The target is a DUF4269 domain-containing protein from a Bacteroidota bacterium.

Target sequence: MKQWRDLSYLPEGDEKQRDVYAAIQDSMLLKLLAAFDPILVGTYPIGIYLEESDIDIICQFFRIDHYGSVVLNSFSHLPDFEIKTKMIRGVESMIARFRFDGFKFEIFGQHTAVEEQYAYRHMVIEDMILSGRGEGFRKEVLILKEKGLSTEEAFALLLGIDGDPYENLLKFGT

Starting nanobody, numbered sequentially along the chain: DVQLQASGGGSVQAGGSLRLSCVASQNLSDDVEMGWYRQVPGSQRERVALIFRTLTAYAGSVEGRFTISRDNAKNSIYLQMNNLKPEDSAVYYCRAVSERDYWGQGTQVTVSS

A model of the two together, with the target as the first chain:
């Protein structure tokens, strides 16, 4: 079983994945956010990133102002830092963005446990599909993303999934 | 559509104080990050201070001398600048980060030695 919290798979990946690993380590992000169960998600872990893809980290908070204080103290000095709160699919979410080591970072927090957050669940099912369908499918996903589709839209199109990709991709194979 | 209007700049001797104001055209919630940036000609804008909910953050060069505050009843944020130094001279801009970035027009601060 793949342990996504253990980033040792990145140094064993391609050059971009090794650069992502270095950027995360140099930022001290996992240590600074240790209390909030930080986990790398998105396209770098599963190898379907574009050249300008963000480094996406999800977190679980229990007290939003405490979490916000740690995020501000840790990263507000970095270039292009932004922070906001918004309701996403009915869940209060805190989003911070900044640039570090040549990458755009997005730190996404909810009260929801990280393994129940959409980004984690999408990454897991997308990884499973990529493993089962092989390199040709991966290339088709990348082609669609280059044309402007989101990752979930690309998967839904190639798999023939109708309706909202964000919801219905999670039902694939069930 | 949000409009931000910055004011309160001027000329002051080193060691003096100024208070900048930024008024938003409509009510912005505490969940909207607001802040002050400054720019010297030929340089990129530098973040000076931000306020987000009850939280504040400052650039190291102004910490202890500048204070950002918010008055939601007046749709305003402020920057109290104490113990001003010649290197604080710049155009100061306010910013609100909502669905997109909103920037105020700048207000000039000039600190003479």
């Amino acid at each position: 079983m793949k342990q996504w919290r253990d980033l040792s798979y990145l140094p064993e990946g391609d050059e971009k994945q090794r650069d992502v690993y270095a950027a995360i380590q140099d930022s001290m992000l996992l240590k600074l956010l240790a209390a909030f169960d930080p986990i790398l998600v998105g396209t770098y872990p599963i190898g379907i990133y574009l050249e300008e893809s963000d480094i996406d980290i999800i977190c679980q908070f229990f007290r939003i102002d405490h979490y916000g204080s740690v995020v501000l103290n840790s990263f507000s000095h970095l270039p292009d830092f932004e922070i906001k709160t918004k309701m996403i699919r009915g869940v209060e979410s805190m989003i911070a963005r900044f640039r570090f080591d040549g990458f755009k970072f997005e730190i996404f927090g909810q009260h929801t446990a990280v393994e129940e957050q959409y980004a984690y669940r999408h990454m897991v099912i997308e990884d499973m599909i990529l493993s089962g369908r092989g390199e040709g499918f991966r290339k088709e996903v990348l082609i669609l993303k280059e044309k402007g589709l989101s990752t979930e839209e690309a998967f839904a199109l190639l798999l023939g999934i109708d309706g909202d990709p964000y919801e219905n991709l999670l039902k694939f194979g069930t | 559509d949000v409009q931000l209007q910055a004011s309160g700049g001027g000329s002051v001797q080193a060691g003096g104080s100024l208070r900048l104001s930024c008024v938003a055209s409509q009510n912005l919630s505490d969940d909207v990050e607001m802040g002050w940036y400054r720019q010297v000609p030929g340089s990129q804008r530098e973040r000076v201070a931000l306020i987000f909910r009850t939280l504040t953050a400052y650039a190291g060069s102004v910490e202890g001398r500048f204070t950002i505050s918010r008055d939601n009843a007046k749709n305003s944020i402020y920057l109290q600048m104490n113990n001003l130094k010649p290197e604080d001279s710049a155009v100061y801009y306010c910013r609100a980060v909502s669905e997109r970035d909103y920037w105020g027009q700048g207000t000039q601060v000039t600190v003479s030695s």

All structures and outcomes here are computed predictions, and none has been measured in an experiment.

Q: Round 1 changes the nanobody's leucine 55 to tyrosine and alanine 57 to histidine in CDR2, and arginine 95 to tyrosine in CDR3. What happens?

A: The design scores below the start. Leu55 originally rests against Gly68, Ser69 and Leu72 on a target helix, Ala57 grazes target Ser76, and Arg95 forms a salt bridge with target Glu82. The variant cannot be placed reliably, so crowding and a lost charge pair are only possible explanations.

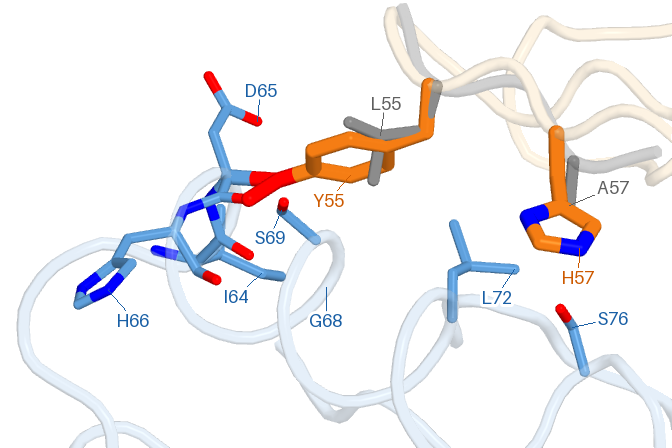
Leucine 55 to tyrosine and alanine 57 to histidine near target Leu72 and Ser76, with old side chains gray, new ones orange and target residues blue. Each close-up shows one of several predicted models, with close polar atoms joined by dashes; some don't hold up in repeat predictions, and the text doesn't count them.

Q: What about leucine 55 to methionine with arginine 95 to tryptophan in round 2?

A: This pair also scores below the start, and its binding position is uncertain. Methionine could plausibly cover the same helix, whereas tryptophan cannot form the salt bridge to target Glu82, but neither edit is isolated.

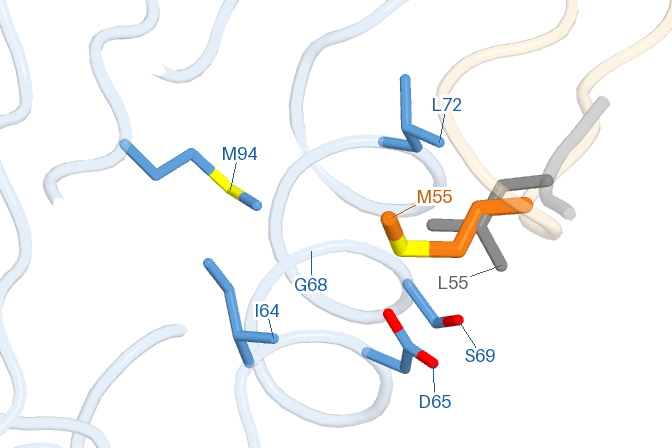
Leucine 55 to methionine near target Gly68, Ser69 and Leu72.

Q: How does round 3 fare, with glutamate 33 to phenylalanine in CDR1, plus phenylalanine 52 to isoleucine and alanine 57 to glutamate in CDR2?

A: It scores below the start. Glu33 hydrogen-bonds to the backbone of target Ile83, which a phenylalanine side chain cannot do, and Phe52 covers target Ile83, Lys84 and Met94. No dependable complex emerges to show which edit matters.

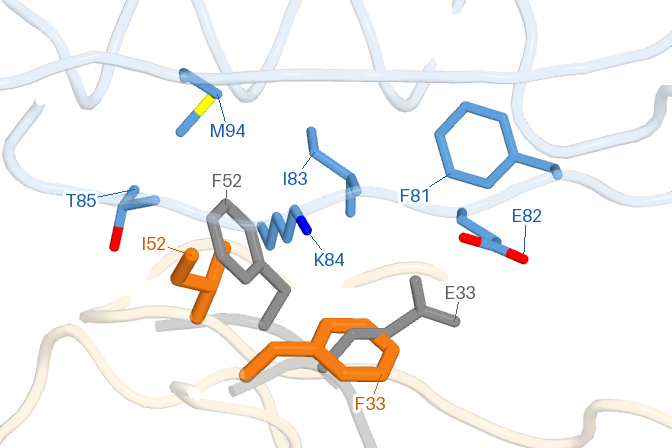
Phenylalanine 52 to isoleucine and glutamate 33 to phenylalanine near target Ile83 and Lys84.

Q: Round 4 changes glutamate 99 to aspartate in CDR3. What follows?

A: The design scores about level with the start, which is retained. Neither acid makes steady contact with the target, so the shortening probably matters little.

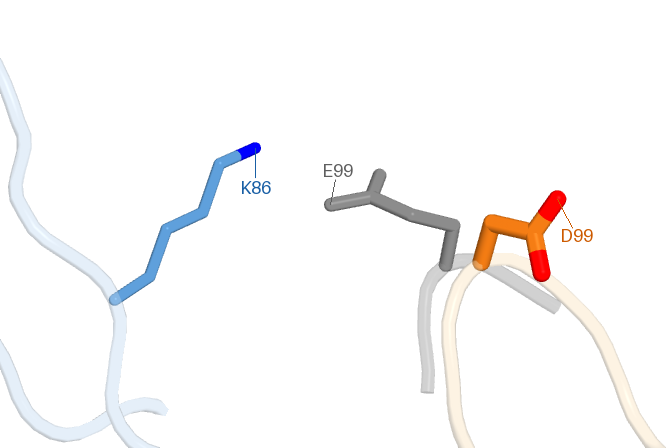
Glutamate 99 to aspartate, shown with target Lys86.

Q: What comes of round 5's CDR2 edits, leucine 50 to asparagine and threonine 54 to proline?

A: Together they score below the start. Leu50 meets the target's hydrophobic Leu72 and Phe81, while Thr54 only brushes target Asp65. The new contacts are uncertain, but polar asparagine may suit that patch poorly, and proline may distort the loop.

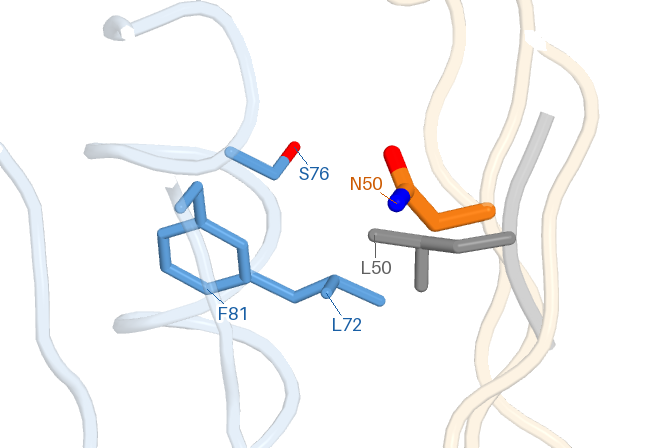
Leucine 50 to asparagine near target Leu72 and Phe81.

Q: And glutamate 33 to lysine, alone, in round 6?

A: The charge reversal scores below the start and leaves the nanobody without a clear placement. Long, positive lysine may be unable to reproduce the hydrogen bond to the backbone of target Ile83.

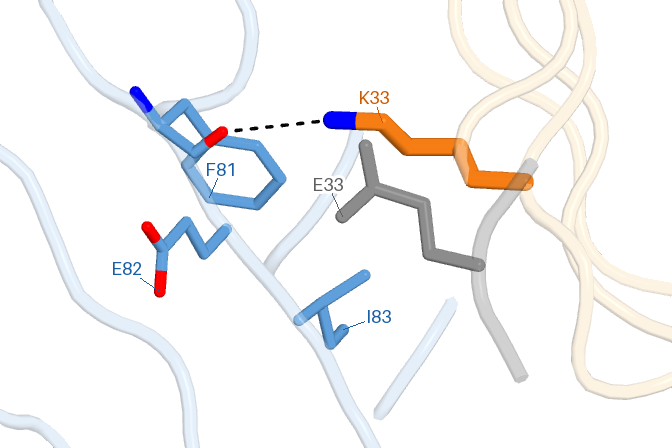
Glutamate 33 to lysine near target Glu82 and Ile83.

Q: Round 7 changes leucine 50 to glycine. How does it compare?

A: It scores below the start. Glycine removes the side chain that meets target Leu72 and Phe81, and no reliable arrangement is predicted. As a single edit, it suggests that this hydrophobic contact matters.

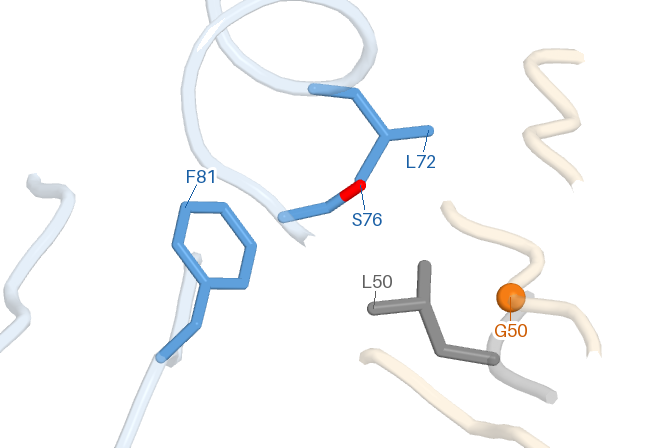
Leucine 50 to glycine near target Leu72 and Phe81.

Q: What happens in round 8, with valine 32 to threonine in CDR1, threonine 54 to serine and glutamate 99 to glutamine?

A: The variant scores about the same as the start and is not kept. Positions 32 and 99 still have no lasting target contact, and Ser54 skims target Asp65 as threonine does. These peripheral positions seem to tolerate mild edits.

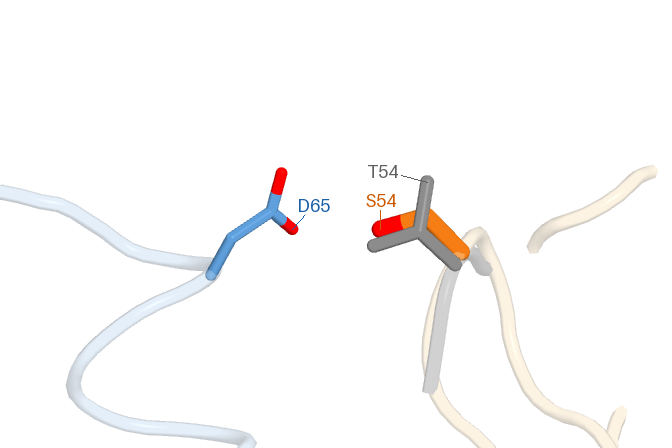
Threonine 54 to serine beside target Asp65.

Q: What does arginine 95 to leucine do in round 9?

A: The result scores below the start. Leucine cannot pair with the negative charge of target Glu82, and the complex becomes uncertain. All three uncharged replacements appear in lower-scoring designs, and this isolated one is the best evidence that the salt bridge matters.

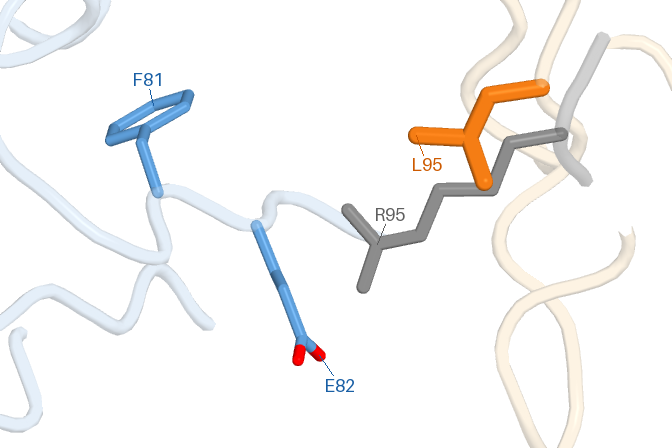
Arginine 95 to leucine near target Phe81 and Glu82.

Q: Round 10 combines aspartate 31 to tyrosine in CDR1 with leucine 55 to tyrosine. Where does it land?

A: It scores below the start. Asp31 touches target Thr85 and lies near the like-charged target Glu92. Tyrosine removes that charge, but rings here and against the helix at position 55 may be too bulky. Without a trustworthy complex, the cause stays open.

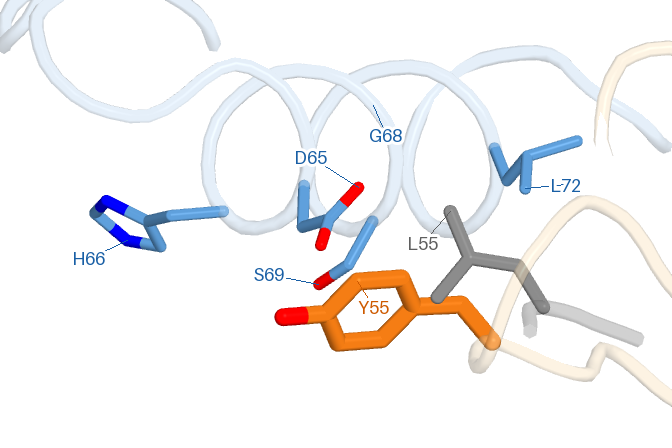
Leucine 55 to tyrosine near target Gly68, Ser69 and Leu72.

Q: How about glutamate 33 to serine in round 11?

A: This scores above the start and becomes the best design so far. Ser33 keeps the hydrogen bond to the backbone of target Ile83, though it gives up glutamate's packing there. Elsewhere, Phe52 reaches target Leu72 and Arg95 bonds to the backbone of target Phe81, while framework Arg47 loses its bond to the backbone of target Ser76. The smaller residue may let its neighbors settle differently while preserving a useful hydrogen bond.

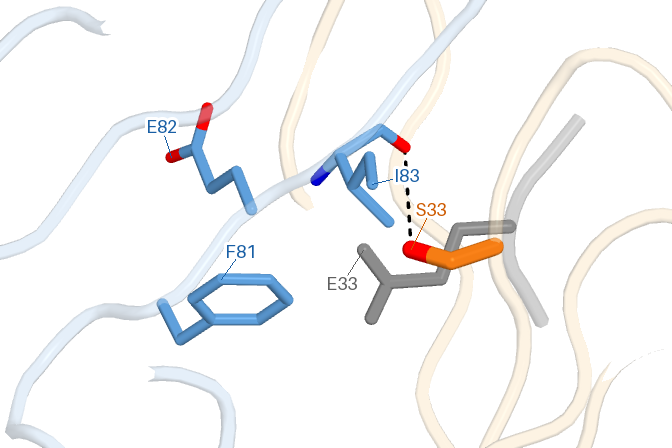
Glutamate 33 to serine near target Phe81 and Ile83.

Q: With Ser33 in place, round 12 changes aspartate 31 to glutamate and phenylalanine 52 to isoleucine. What is the result?

A: The pair scores above the best design so far and is carried forward. In the Ser33 design, Asp31 hydrogen-bonds with target Thr85, including backbone to backbone. Glu31 still touches and bonds to that threonine, but loses the backbone pairing and sits near negative target Glu92. Ile52 keeps target Ile83 and Lys84 while releasing Leu72 and Met94.

Meanwhile, Arg95 trades its bond to target Phe81 for the Glu82 salt bridge, Arg47 shifts its bond back to the backbone of target Ser76, and CDR2's Arg53 loses a bond to target Thr85. The restored salt bridge may help, but these mixed changes do not clearly explain the gain or credit either edit.

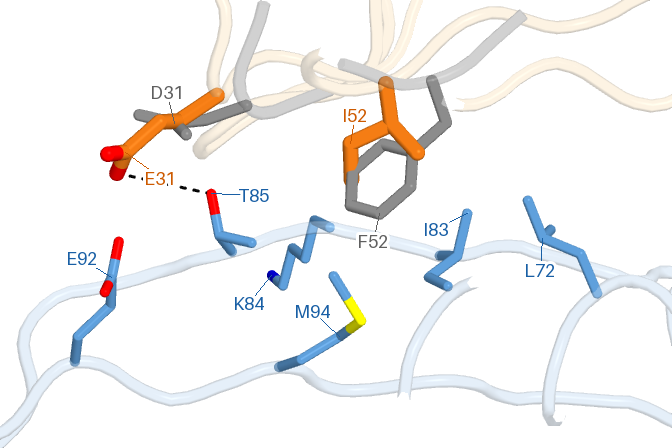
Phenylalanine 52 to isoleucine and aspartate 31 to glutamate near target Ile83, Thr85 and Glu92.

Q: Round 13 changes glutamate 31 to aspartate, valine 32 to isoleucine and serine 33 to glutamate. How does that go?

A: It scores above the best design so far, and all three edits stay. Asp31 recovers the backbone pairing with target Thr85 and no longer sits close to target Glu92. Glu33 both bonds to and leans against target Ile83, and CDR3's Val97 gains contact with target Glu82. Ile32 has no steady target contact, so any contribution is probably indirect.

A closer fit along the target strand may explain the gain. Since serine outscores glutamate in round 11, either the preference at position 33 depends on its surroundings or the other edits outweigh it.

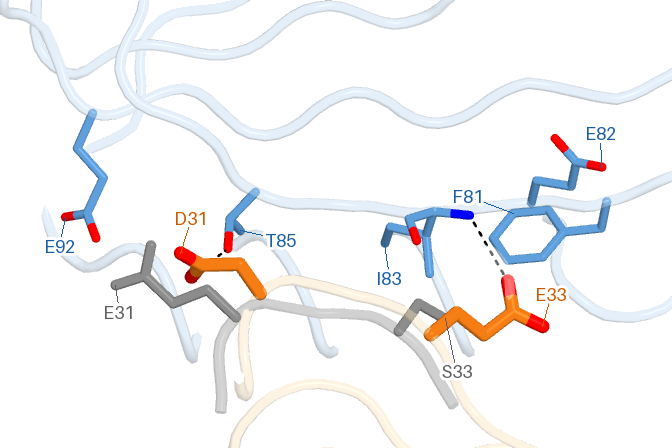
Glutamate 31 to aspartate and serine 33 to glutamate near target Ile83, Thr85 and Glu92.

Q: What of round 14's leucine 50 to valine, isoleucine 52 to methionine and arginine 53 to lysine?

A: The design scores far below the best design so far. Val50 only grazes target Leu72 and Ser76, losing leucine's contact with Phe81. Met52 keeps target Ile83 and exchanges Lys84 for Thr85 and Met94. Lys53 retains arginine's salt bridge to target Glu92, but loses the one to Asp65 and the contact with Ile64.

Arg95 also loses its salt bridge, and Leu55 leaves target Ser69. New contacts from Glu33 to target Phe81 and from Arg47 to target His77 apparently do not compensate. Even conservative edits can together rearrange much of an interface.

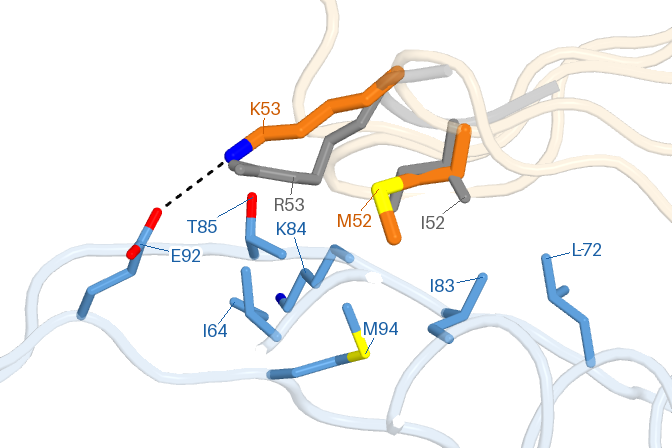
Isoleucine 52 to methionine and arginine 53 to lysine near target Ile64, Ile83 and Glu92.

Q: Round 15 brings arginine 53 to tyrosine, leucine 55 to valine and valine 97 to tryptophan. How do they fare?

A: They score far below the best design so far, with no reliable placement. Tyrosine cannot form Arg53's salt bridges to target Asp65 and Glu92, valine may cover less of the helix, and tryptophan may crowd target Glu82. Their separate effects are unknown.

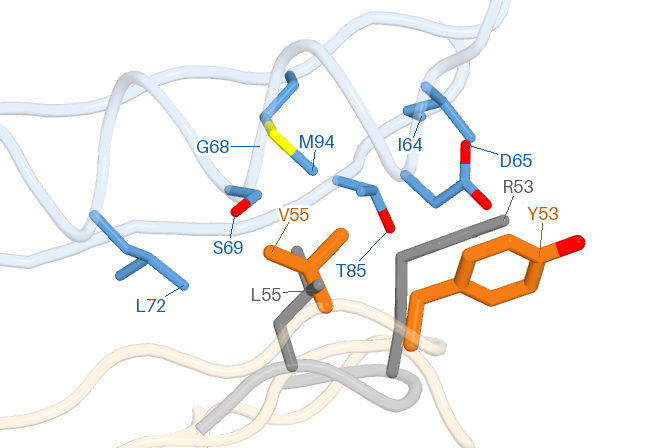
Leucine 55 to valine and arginine 53 to tyrosine near target Ile64, Asp65 and Leu72.

The overall best is the round 13 design, which scores far above the start and has a moderately confident predicted interface. Its only net edits are valine 32 to isoleucine and phenylalanine 52 to isoleucine, neither of which is tested alone.

Final sequence: DVQLQASGGGSVQAGGSLRLSCVASQNLSDDIEMGWYRQVPGSQRERVALIIRTLTAYAGSVEGRFTISRDNAKNSIYLQMNNLKPEDSAVYYCRAVSERDYWGQGTQVTVSS

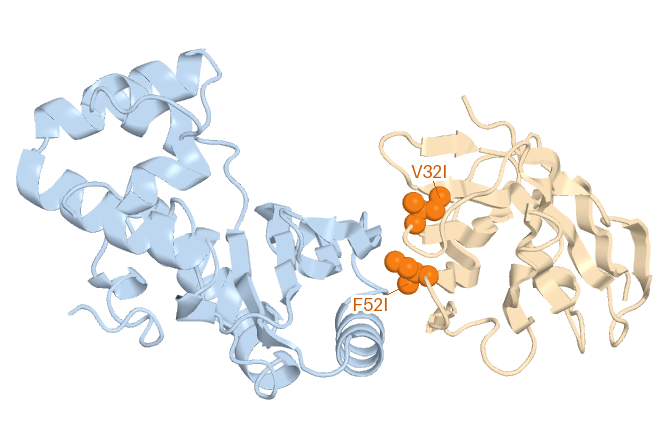
The final complex, with the target pale blue, the nanobody pale orange and side chains that differ from the start as orange spheres.

The predictions favor a binder that combines hydrogen bonds along the target's strand with a hydrophobic patch and paired charges. On the strand, they favor Asp31 against target Thr85 and a hydrogen-bonding partner at position 33, glutamate or serine, for the backbone of target Ile83. The hydrophobic patch consists of Leu50 against target Leu72 and Phe81, Ile52 against target Ile83 and Lys84, and Leu55 along the helix. Arg53 pairs with target Asp65 and Glu92, Arg95 pairs with target Glu82, and Arg47 bonds to target Ser76.

Single edits argue against glycine at binder position 50, lysine at 33 and removing the charge at 95. Combined edits argue more tentatively against aromatic rings at 31, 33, 55 or 97 and against replacing Arg53. Positions 32, 54 and 99 make little or no contact and appear to accept mild edits.